Changes to a helical minibinder against phosphoglycolate phosphatase

A phenylalanine is the only strand residue in this site on phosphoglycolate phosphatase from an Oligoflexia bacterium. Helices and loops supply the rest, a mixture of nonpolar and charged groups. The binder is an 81-residue minibinder with two helices. All structures and outcomes here come from computational prediction, and none is measured in an assay.

Target sequence: MRYDSIIFDLDGTLWDMSSSEDMYPGVGLGLQMLARKHPLYIVSNCPKGYIEKFYRISGLGLLFKDQECYGNTGEMKAHNIKLVIERNQLKRPIYVGDTVGDGRAARACGIPFVHVRYGYALEAECEFAAQSFEEVVGYLLIP

Starting binder sequence: MRSRRRRRRAEKKLEKALDVLKVRLLAELKEVDQEAANSDTEDPEEVAEEVEKARKEVYKEIGRQAAKAFRAYLKEVRRAQ

Predicted complex (target, then binder):
């Protein structure tokens, strides 16, 4: 396995909070498929309780082993990614996000980054650039 | 009931496609490594950079094929609604 765990951003990656709180196409079934192969996590720059709202609306909370957010810690995304990595003893995690800031956070943690191009930003240095969530799933389902 | 059965069939079809892609991935990565071993270029760092680049391209290509298989799975599951 190239990666032993997957850490997701939330807004702009799994769902679009700006319009209708809808998941992007393929997210629900894609996460279910990925969860069979990898433990899944969420790290987001969101208020306390926001990730739990996503779990309630999507029904997907049981797929995720752990989570962290700015509202819980008061810390920036790189710190929160590192917390999730350390407390879950992740060896080869990969971060999936949609902004340049997500890419900088992953680089600060020394982990690879999958940049989703359907979110809020256009360009970031990354291991893989995905034009859809289906491409995220395909790239991460191969070992 | 019928949607669960169709989803299970679609999942098995996807798993078979992924198994084929895993074999292809391993074969193509081995070919990249063997071509590097037979290279006339004598600079080890230049060879290592070319190998890393070539391996990344294999993963991207196989990943795109896996994405196509996953899209077919989604189409099958949605048909069964």
């Amino acid at each position: 396995m190239r990666y032993d765990s997957i850490i997701f951003d939330l807004d702009g990656t799994l769902w679009d909070m700006s319009s209708s709180e809808d998941m992007y196409p393929g997210v629900g079934l894609g996460l279910q498929m990925l969860a069979r192969k990898h433990p899944l996590y969420i790290v987001s720059n969101c208020p306390k309780g926001y990730i739990e709202k996503f779990y309630r609306i999507s029904g997907l909370g049981l797929l995720f082993k752990d989570q962290e957010c700015y509202g819980n810690t008061g810390e920036m995304k790189a710190h929160n990614i590192k917390l999730v990595i350390e407390r879950n003893q992740l060896k080869r995690p990969i971060y999936v996000g949609d902004t340049v800031g997500d890419g900088r956070a992953a680089r600060a943690c020394g982990i690879p980054f999958v940049h989703v191009r359907y979110g809020y930003a256009l360009e970031a240095e990354c291991e893989f650039a995905a034009q859809s969530f289906e491409e995220v799933v395909g790239y991460l389902l191969i070992p | 009931m019928r949607s669960r059965r169709r989803r299970r069939r679609a999942e098995k079809k996807l798993e078979k496609a992924l198994d084929v892609l895993k074999v292809r991935l391993l074969a193509e990565l081995k070919e990249v490594d063997q071509e590097a071993a037979n290279s006339d270029t004598e600079d080890p760092e230049e060879v290592a950079e070319e190998v890393e680049k070539a391996r990344k391209e294999v993963y991207k290509e196989i990943g795109r094929q896996a994405a196509k298989a996953f899209r077919a799975y989604l189409k099958e599951v949605r048909r069964a609604q």

In the starting model, the binder's first helix runs past target Q32, M33, R36, L141 and P143. Its second helix extends from target R2 and F128, across I142 and G138, to L29. Each candidate is built on the running best, initially the starting binder, and compared with it.

(1) It would seem that R71A leaves predicted affinity about where it was. The second-helix arginine rests against target E134, which alanine only grazes. Elsewhere, binder K56 gains a salt bridge to target E127, and binder E11 stops packing against target M33. The arginine appears dispensable, although the new salt bridge may offset its loss. The change is not kept.

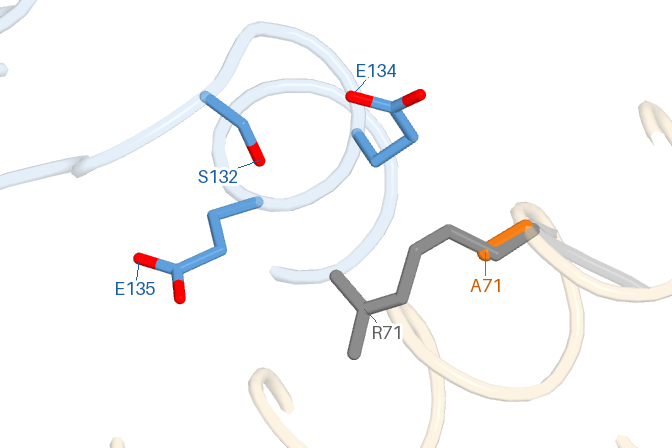
R71A near target S132, E134 and E135, with the old side chain gray, the new one orange and target residues blue, as in all close-ups. Only one of the repeated predictions is pictured each time, with dashes for its possible hydrogen bonds; only those that persist from model to model count as bonds in the text.

(2) K22T/Y59S is predicted to make the binder bind worse. Before the changes, K22 in the first helix lies against target P143, and Y59 in the second against target R2. Both replacements are shorter and may give up contact surface. The variant cannot be placed reliably, so neither change can be singled out, and both are dropped.

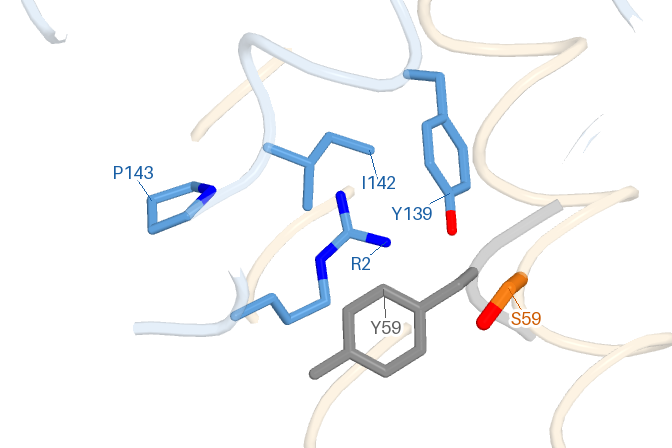
Y59S with target R2, Y139, I142 and P143.

(3) A66G compromises predicted affinity and is discarded. The second-helix alanine sits on target G138, where the absence of a side chain lets a helix approach closely. No dependable pose emerges with glycine. Removing the methyl group plausibly costs a snug contact and also makes the binder's helix more flexible.

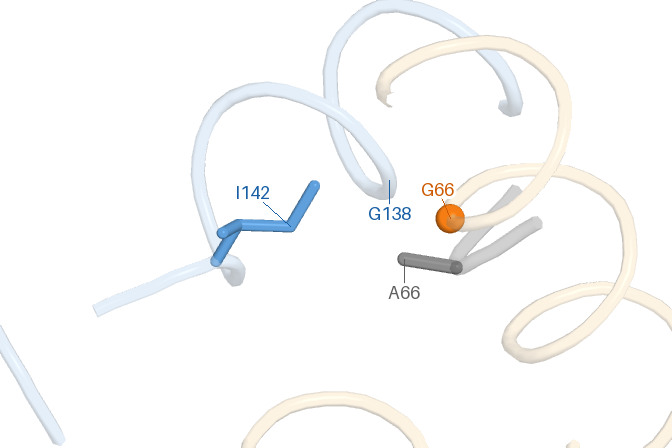
A66G with target G138 and I142.

(4) The computed effect of Y59I/Y73W on binding is roughly neutral. The two second-helix tyrosines originally meet target R2 (from position 59) and target L29 and M33 (from position 73). The variant adopts another pose, in which neither new residue touches the target consistently. The similar outcome therefore says little about how these side chains suit the original site, and the running best stands.

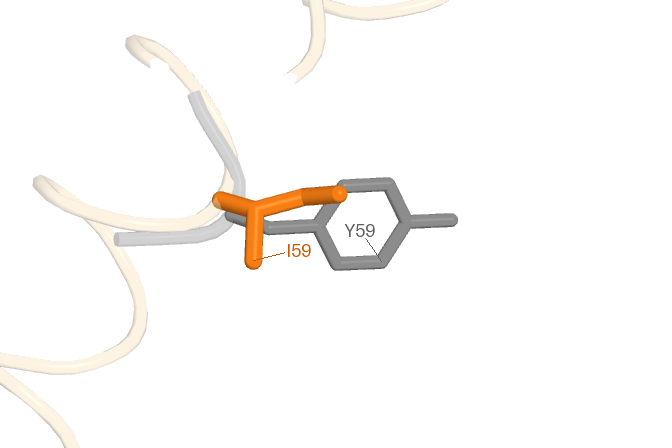
Y59I, with the old binder laid onto the new pose and no target residue near enough to draw.

(5) With A66K/L74F, the binder's modelled hold is looser. In the running best, A66 faces target G138, while L74, two turns along the same helix, contacts target L29 and E134. The variant has no trustworthy pose. A long, charged lysine may not fit where a methyl group sat, but the bulkier phenylalanine could also be responsible. Neither is retained.

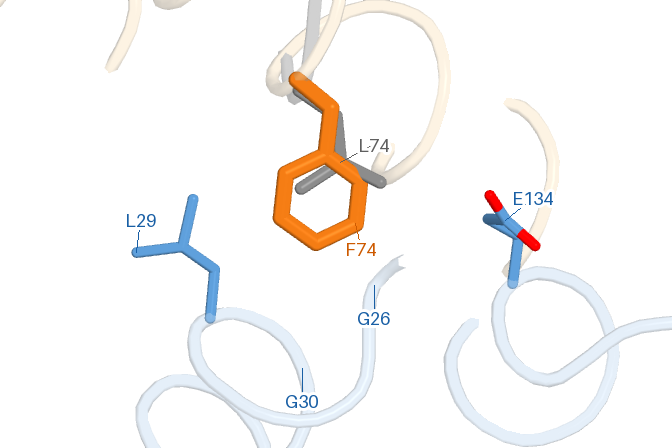
L74F, with the variant laid onto the earlier design's pose, beside target G26, L29, G30 and E134.

(6) The Y59F/G63T variant is expected to bind less tightly than the running best. Binder Y59 contacts target R2, and binder G63, a turn away, lightly brushes target G138, Y139 and I142. The changes remove a hydroxyl from the first position and add a branched side chain at the second, where room may be scarce. Without a reliable pose their effects cannot be separated, and the pair is dropped.

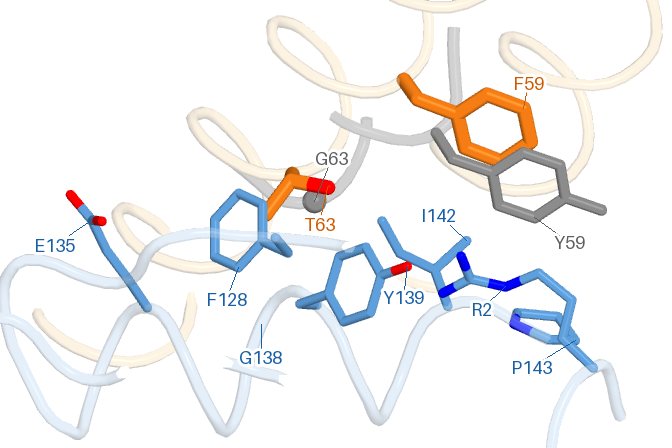
Y59F/G63T with target R2, F128, G138, Y139 and I142.

(7) L18M/R78F appears to leave predicted affinity lower. L18 in the first helix packs against target L141, whereas R78, near the end of the second, only skims target P25 and G26. Methionine is longer and more flexible than leucine, and phenylalanine replaces a charge with a nonpolar ring. The model finds no convincing placement, so the cause is unresolved. Both changes are set aside.

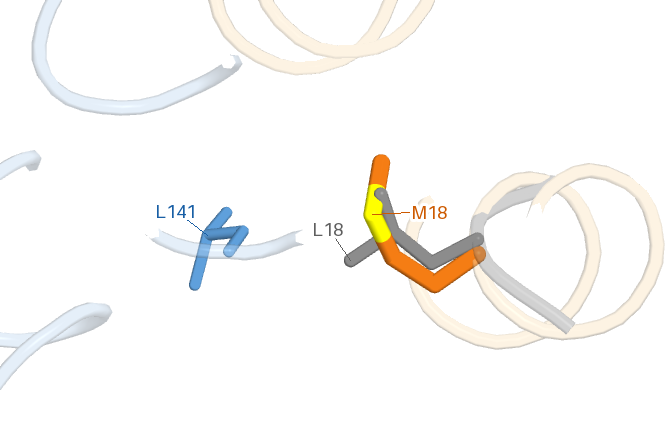
L18M, with the variant laid onto the earlier design's pose, beside target L141.

(8) K60G makes the binder bind far better in the prediction. The second-helix lysine lies on target F128, while glycine makes only slight contact with F128 and Y139. Binder R64, one turn along, now packs against the F128 ring, and binder L25 loses its contact with target P143. Removing the lysine probably makes room for the arginine, whose flat, charged end suits an aromatic face. This candidate becomes the running best.

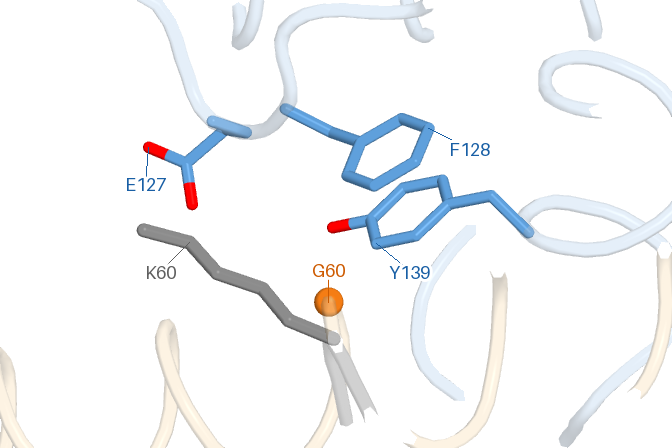
K60G with target E127, F128 and Y139.

(9) E52H/F70H sharply reduces predicted affinity. Position 52 of the binder has no persistent target contact with either side chain. Binder F70, in contrast, lies among target L29, G30, E134 and V137, and histidine keeps none of these contacts as the binder moves to a different pose. The smaller, more polar ring is the likelier cause, since this patch is largely nonpolar, though it is not tested alone. The pair is rejected.

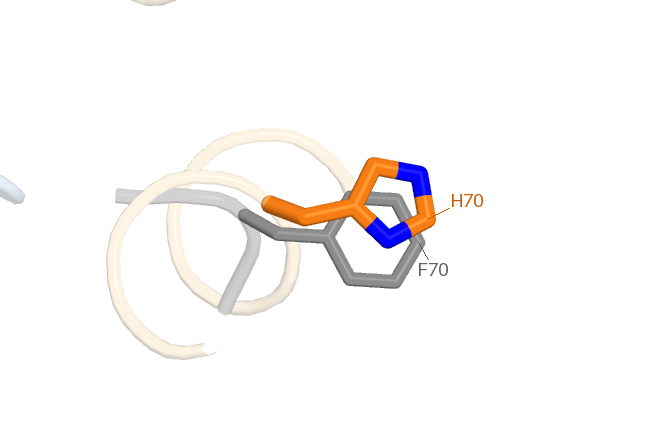
F70H, with the old binder laid onto the new pose and no target residue within drawing range.

(10) The predicted effect of K22T/R24K on binding is favorable, and both first-helix changes are carried forward. Threonine at 22 preserves the lysine's contact with target P143, using a compact, uncharged side chain. Neither arginine nor lysine at 24 steadily engages the target. The contacts do not explain the gain or assign it to one change. The result does cast suspicion on Y59S in candidate 2, although the background differs.

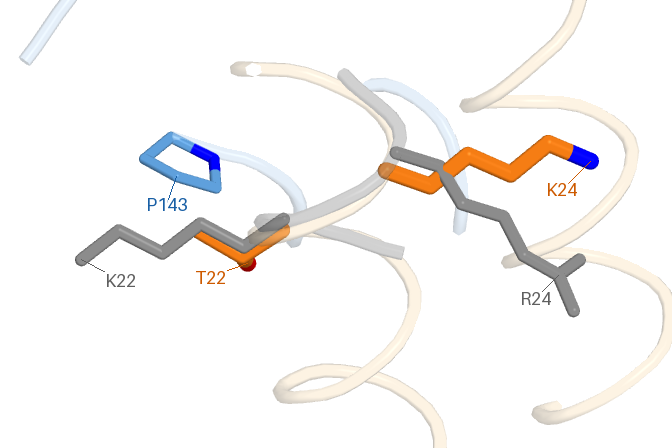
K22T/R24K with target P143.

(11) With G63T, the modelled hold on the target is much looser. Glycine scarcely meets target G138, Y139 and I142, whereas threonine presses on F128 and Y139. Binder Y59 gains packing with target I142 and a hydrogen bond to the P143 backbone. However, binder R64 leaves target F128, and binder K56 loses both its packing on target E127 and its hydrogen bond to the C126 backbone. The added bulk seems to displace more useful contacts than it creates, consistent with candidate 6. Glycine stays.

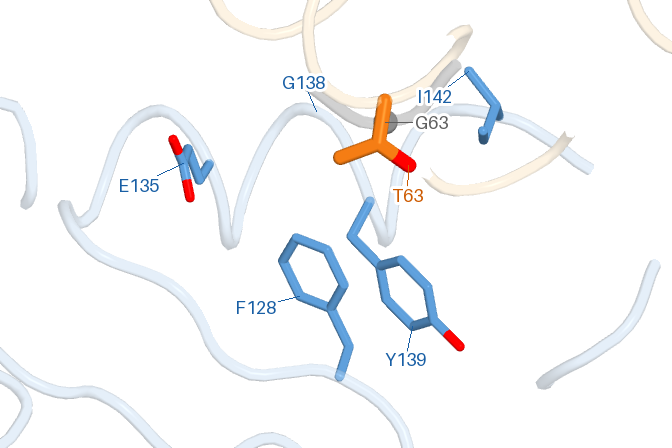
G63T with target F128, E135, G138, Y139 and I142.

(12) The K16E/L18V variant is predicted to bind more tightly than the running best, and replaces it. In the first helix, valine maintains the leucine's contact with target L141, while position 16 makes no steady contact before or after. Binder L14 now also reaches L141, and binder A66 reaches target I142. The shorter valine may let its neighbors settle closer, but the charge reversal at 16 could contribute too.

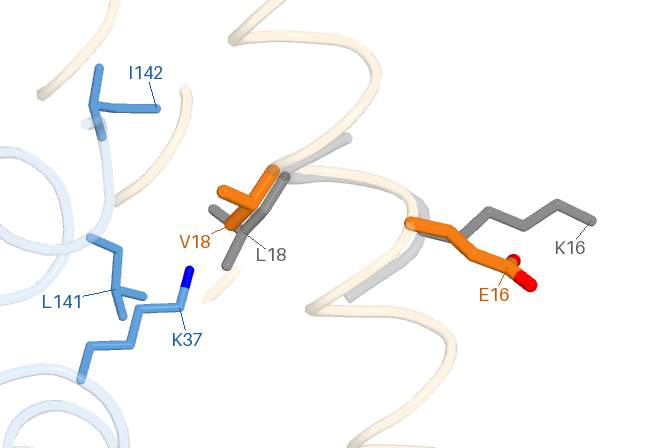
K16E/L18V with target K37, L141 and I142.

(13) Y59M/R78K seems to leave computed affinity essentially unchanged. Methionine at binder position 59 keeps the contact with target R2 and adds one with Y139. Position 78 has no lasting contact as either arginine or lysine. A flexible, nonpolar chain can apparently stand in for tyrosine in this pairing, but it brings no clear advantage and neither change is kept.

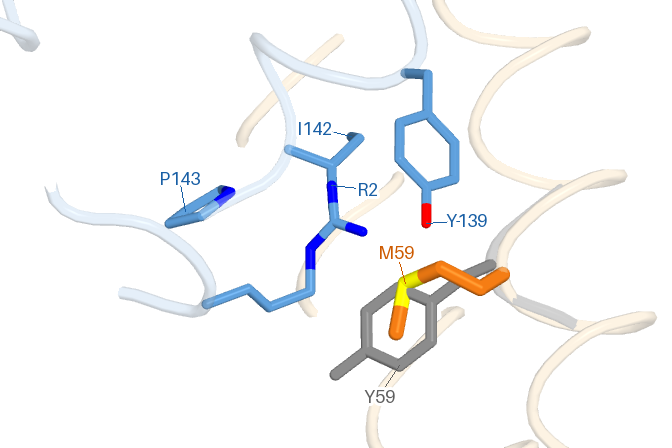
Y59M with target R2, Y139, I142 and P143.

(14) Y59F alone is predicted to make the binder bind worse. Phenylalanine packs against target R2 just as tyrosine does, so the contacts leave the loss unexplained. The missing hydroxyl is the only chemical difference, yet methionine also lacks it and is tolerated in candidate 13. A general need for a hydroxyl therefore does not follow. Tyrosine is retained.

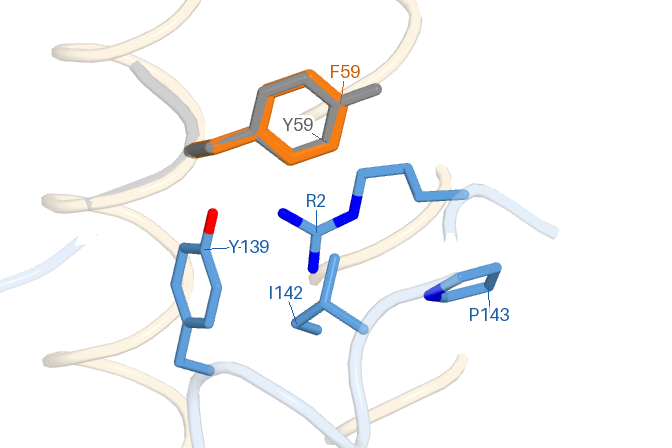
Y59F with target R2, Y139, I142 and P143.

(15) I62F/R71Y severely compromises predicted affinity. Binder I62 contacts target I142, and binder R71 contacts target E134. With aromatic rings at both second-helix positions, the pose changes and neither holds a steady contact. Crowding against I142 is one plausible cause. Position 71 tolerates alanine in candidate 1, but that does not show it can accommodate tyrosine. Both changes are discarded.

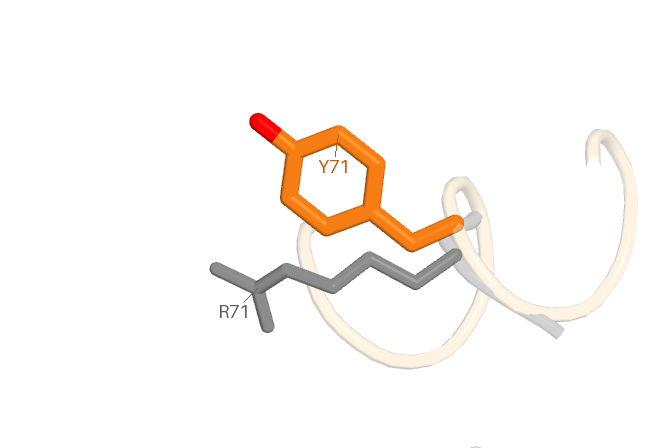
R71Y, with the old binder laid onto the new pose and no target residue close enough to show.

(16) The computed effect of I62A on binding is favorable. Alanine still packs against target I142, and binder Y59 now joins it there, while binder L74 gives up its contact with target E134. A methyl group evidently suffices, and trimming the isoleucine may let the second helix fit more closely around I142. The change enters the running best.

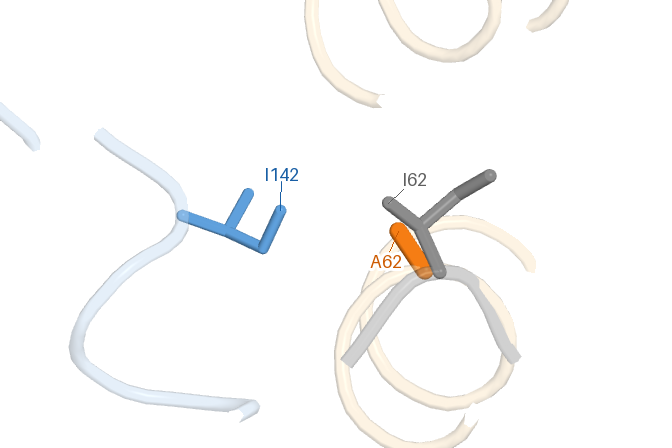
I62A with target I142.

(17) With R6L/R9K, the predicted hold is neither appreciably tighter nor looser. Both positions lie early in the binder's first helix, and neither has a stable target contact before or after. Removing one positive charge and conserving another seems to matter little here. The running best is unchanged.

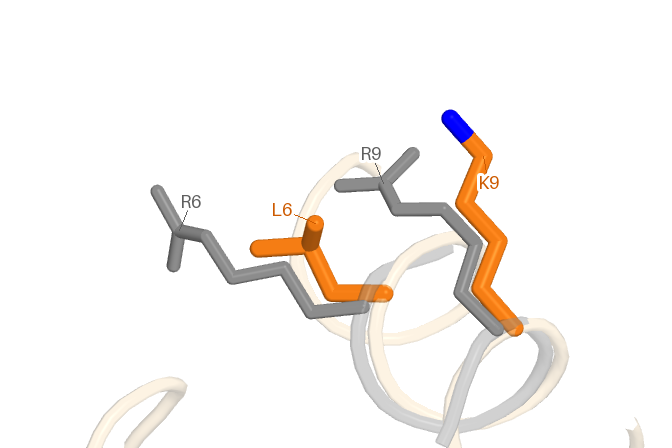
R6L/R9K, with no target residue near enough to draw.

(18) The A62L/L74I variant is expected to bind less tightly than the running best. Although larger than alanine, leucine at 62 only grazes target I142, which binder L21 now contacts. Isoleucine at 74 keeps target L29 but loses G26, and binder Y73 also comes away from L29. The result fits a preference for a small residue at 62, but the altered branching at 74 may be as important. Neither change is adopted.

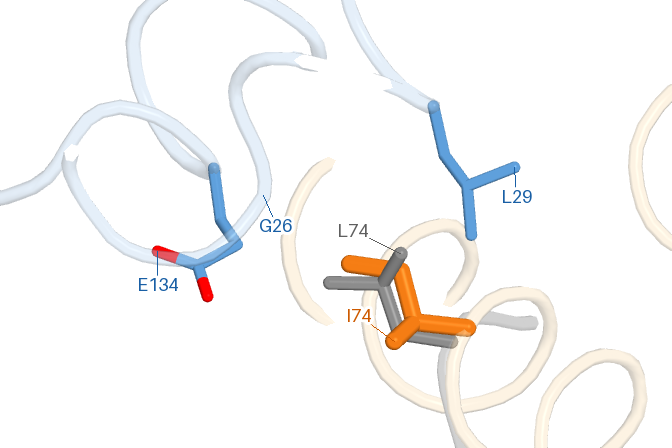
L74I with target G26, L29 and E134.

(19) R64E/Y73F appears to leave predicted affinity much lower. Glutamate at binder position 64 loses the arginine's contact with target F128, while phenylalanine at 73 retains target L29 and M33. Binder K56 and A67 also lose target E127 and E135, respectively, though binder L74 regains E134. R64E is the likelier cause, since a carboxylate is poorly suited to an aromatic face flanked by glutamates, but it is not isolated. The pair is dropped.

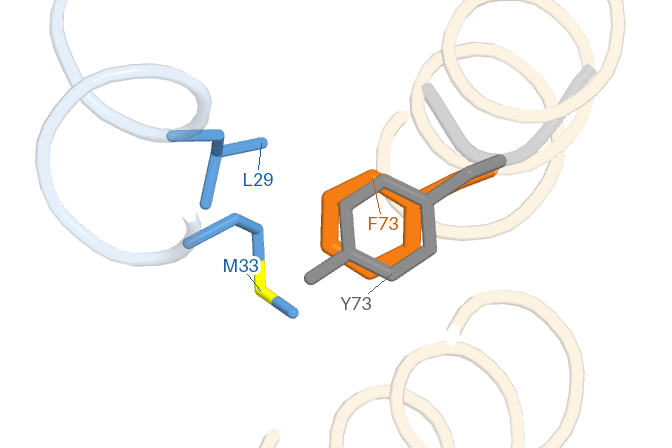
Y73F with target L29 and M33.

The best design overall is candidate 16, which carries K16E/L18V/K22T/R24K/K60G/I62A. Its modelled interface is confident, and it is predicted to bind far better than the starting binder.

Final binder sequence: MRSRRRRRRAEKKLEEAVDVLTVKLLAELKEVDQEAANSDTEDPEEVAEEVEKARKEVYGEAGRQAAKAFRAYLKEVRRAQ

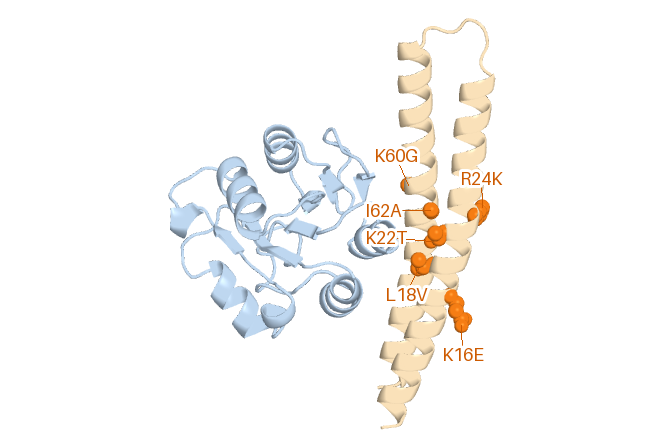
The final complex, with the target pale blue, the binder pale orange and side chains that differ from the start as orange spheres.

For this target, the predictions favor a second helix with nonpolar side chains at one end and small residues in the middle. Binder F70 covers target L29, G30, E134 and V137, with Y73, L74 and V77 gathered around L29. In the middle, binder G60, A62, G63 and A66 appear to allow a close approach to target F128, G138 and I142. Small does not always mean glycine, since position 66 fares better as alanine. Binder R64 lies on target F128, K56 on E127, and Y59 on R2 and I142.

On the first helix, the favored design has a salt bridge from binder E11 to target R36, nonpolar L14 and V18 against target L141, and a compact T22 against target P143. The benefits of V18 and T22 are seen only in paired changes.

The predictions argue against G63T, A66G and Y59F, each tested alone, and against returning to lysine at 60 or isoleucine at 62. With less certainty, because other changes accompany them, they also disfavor other large residues at 62 or 66, glutamate at 64, histidine at 70, and phenylalanine or isoleucine at 74.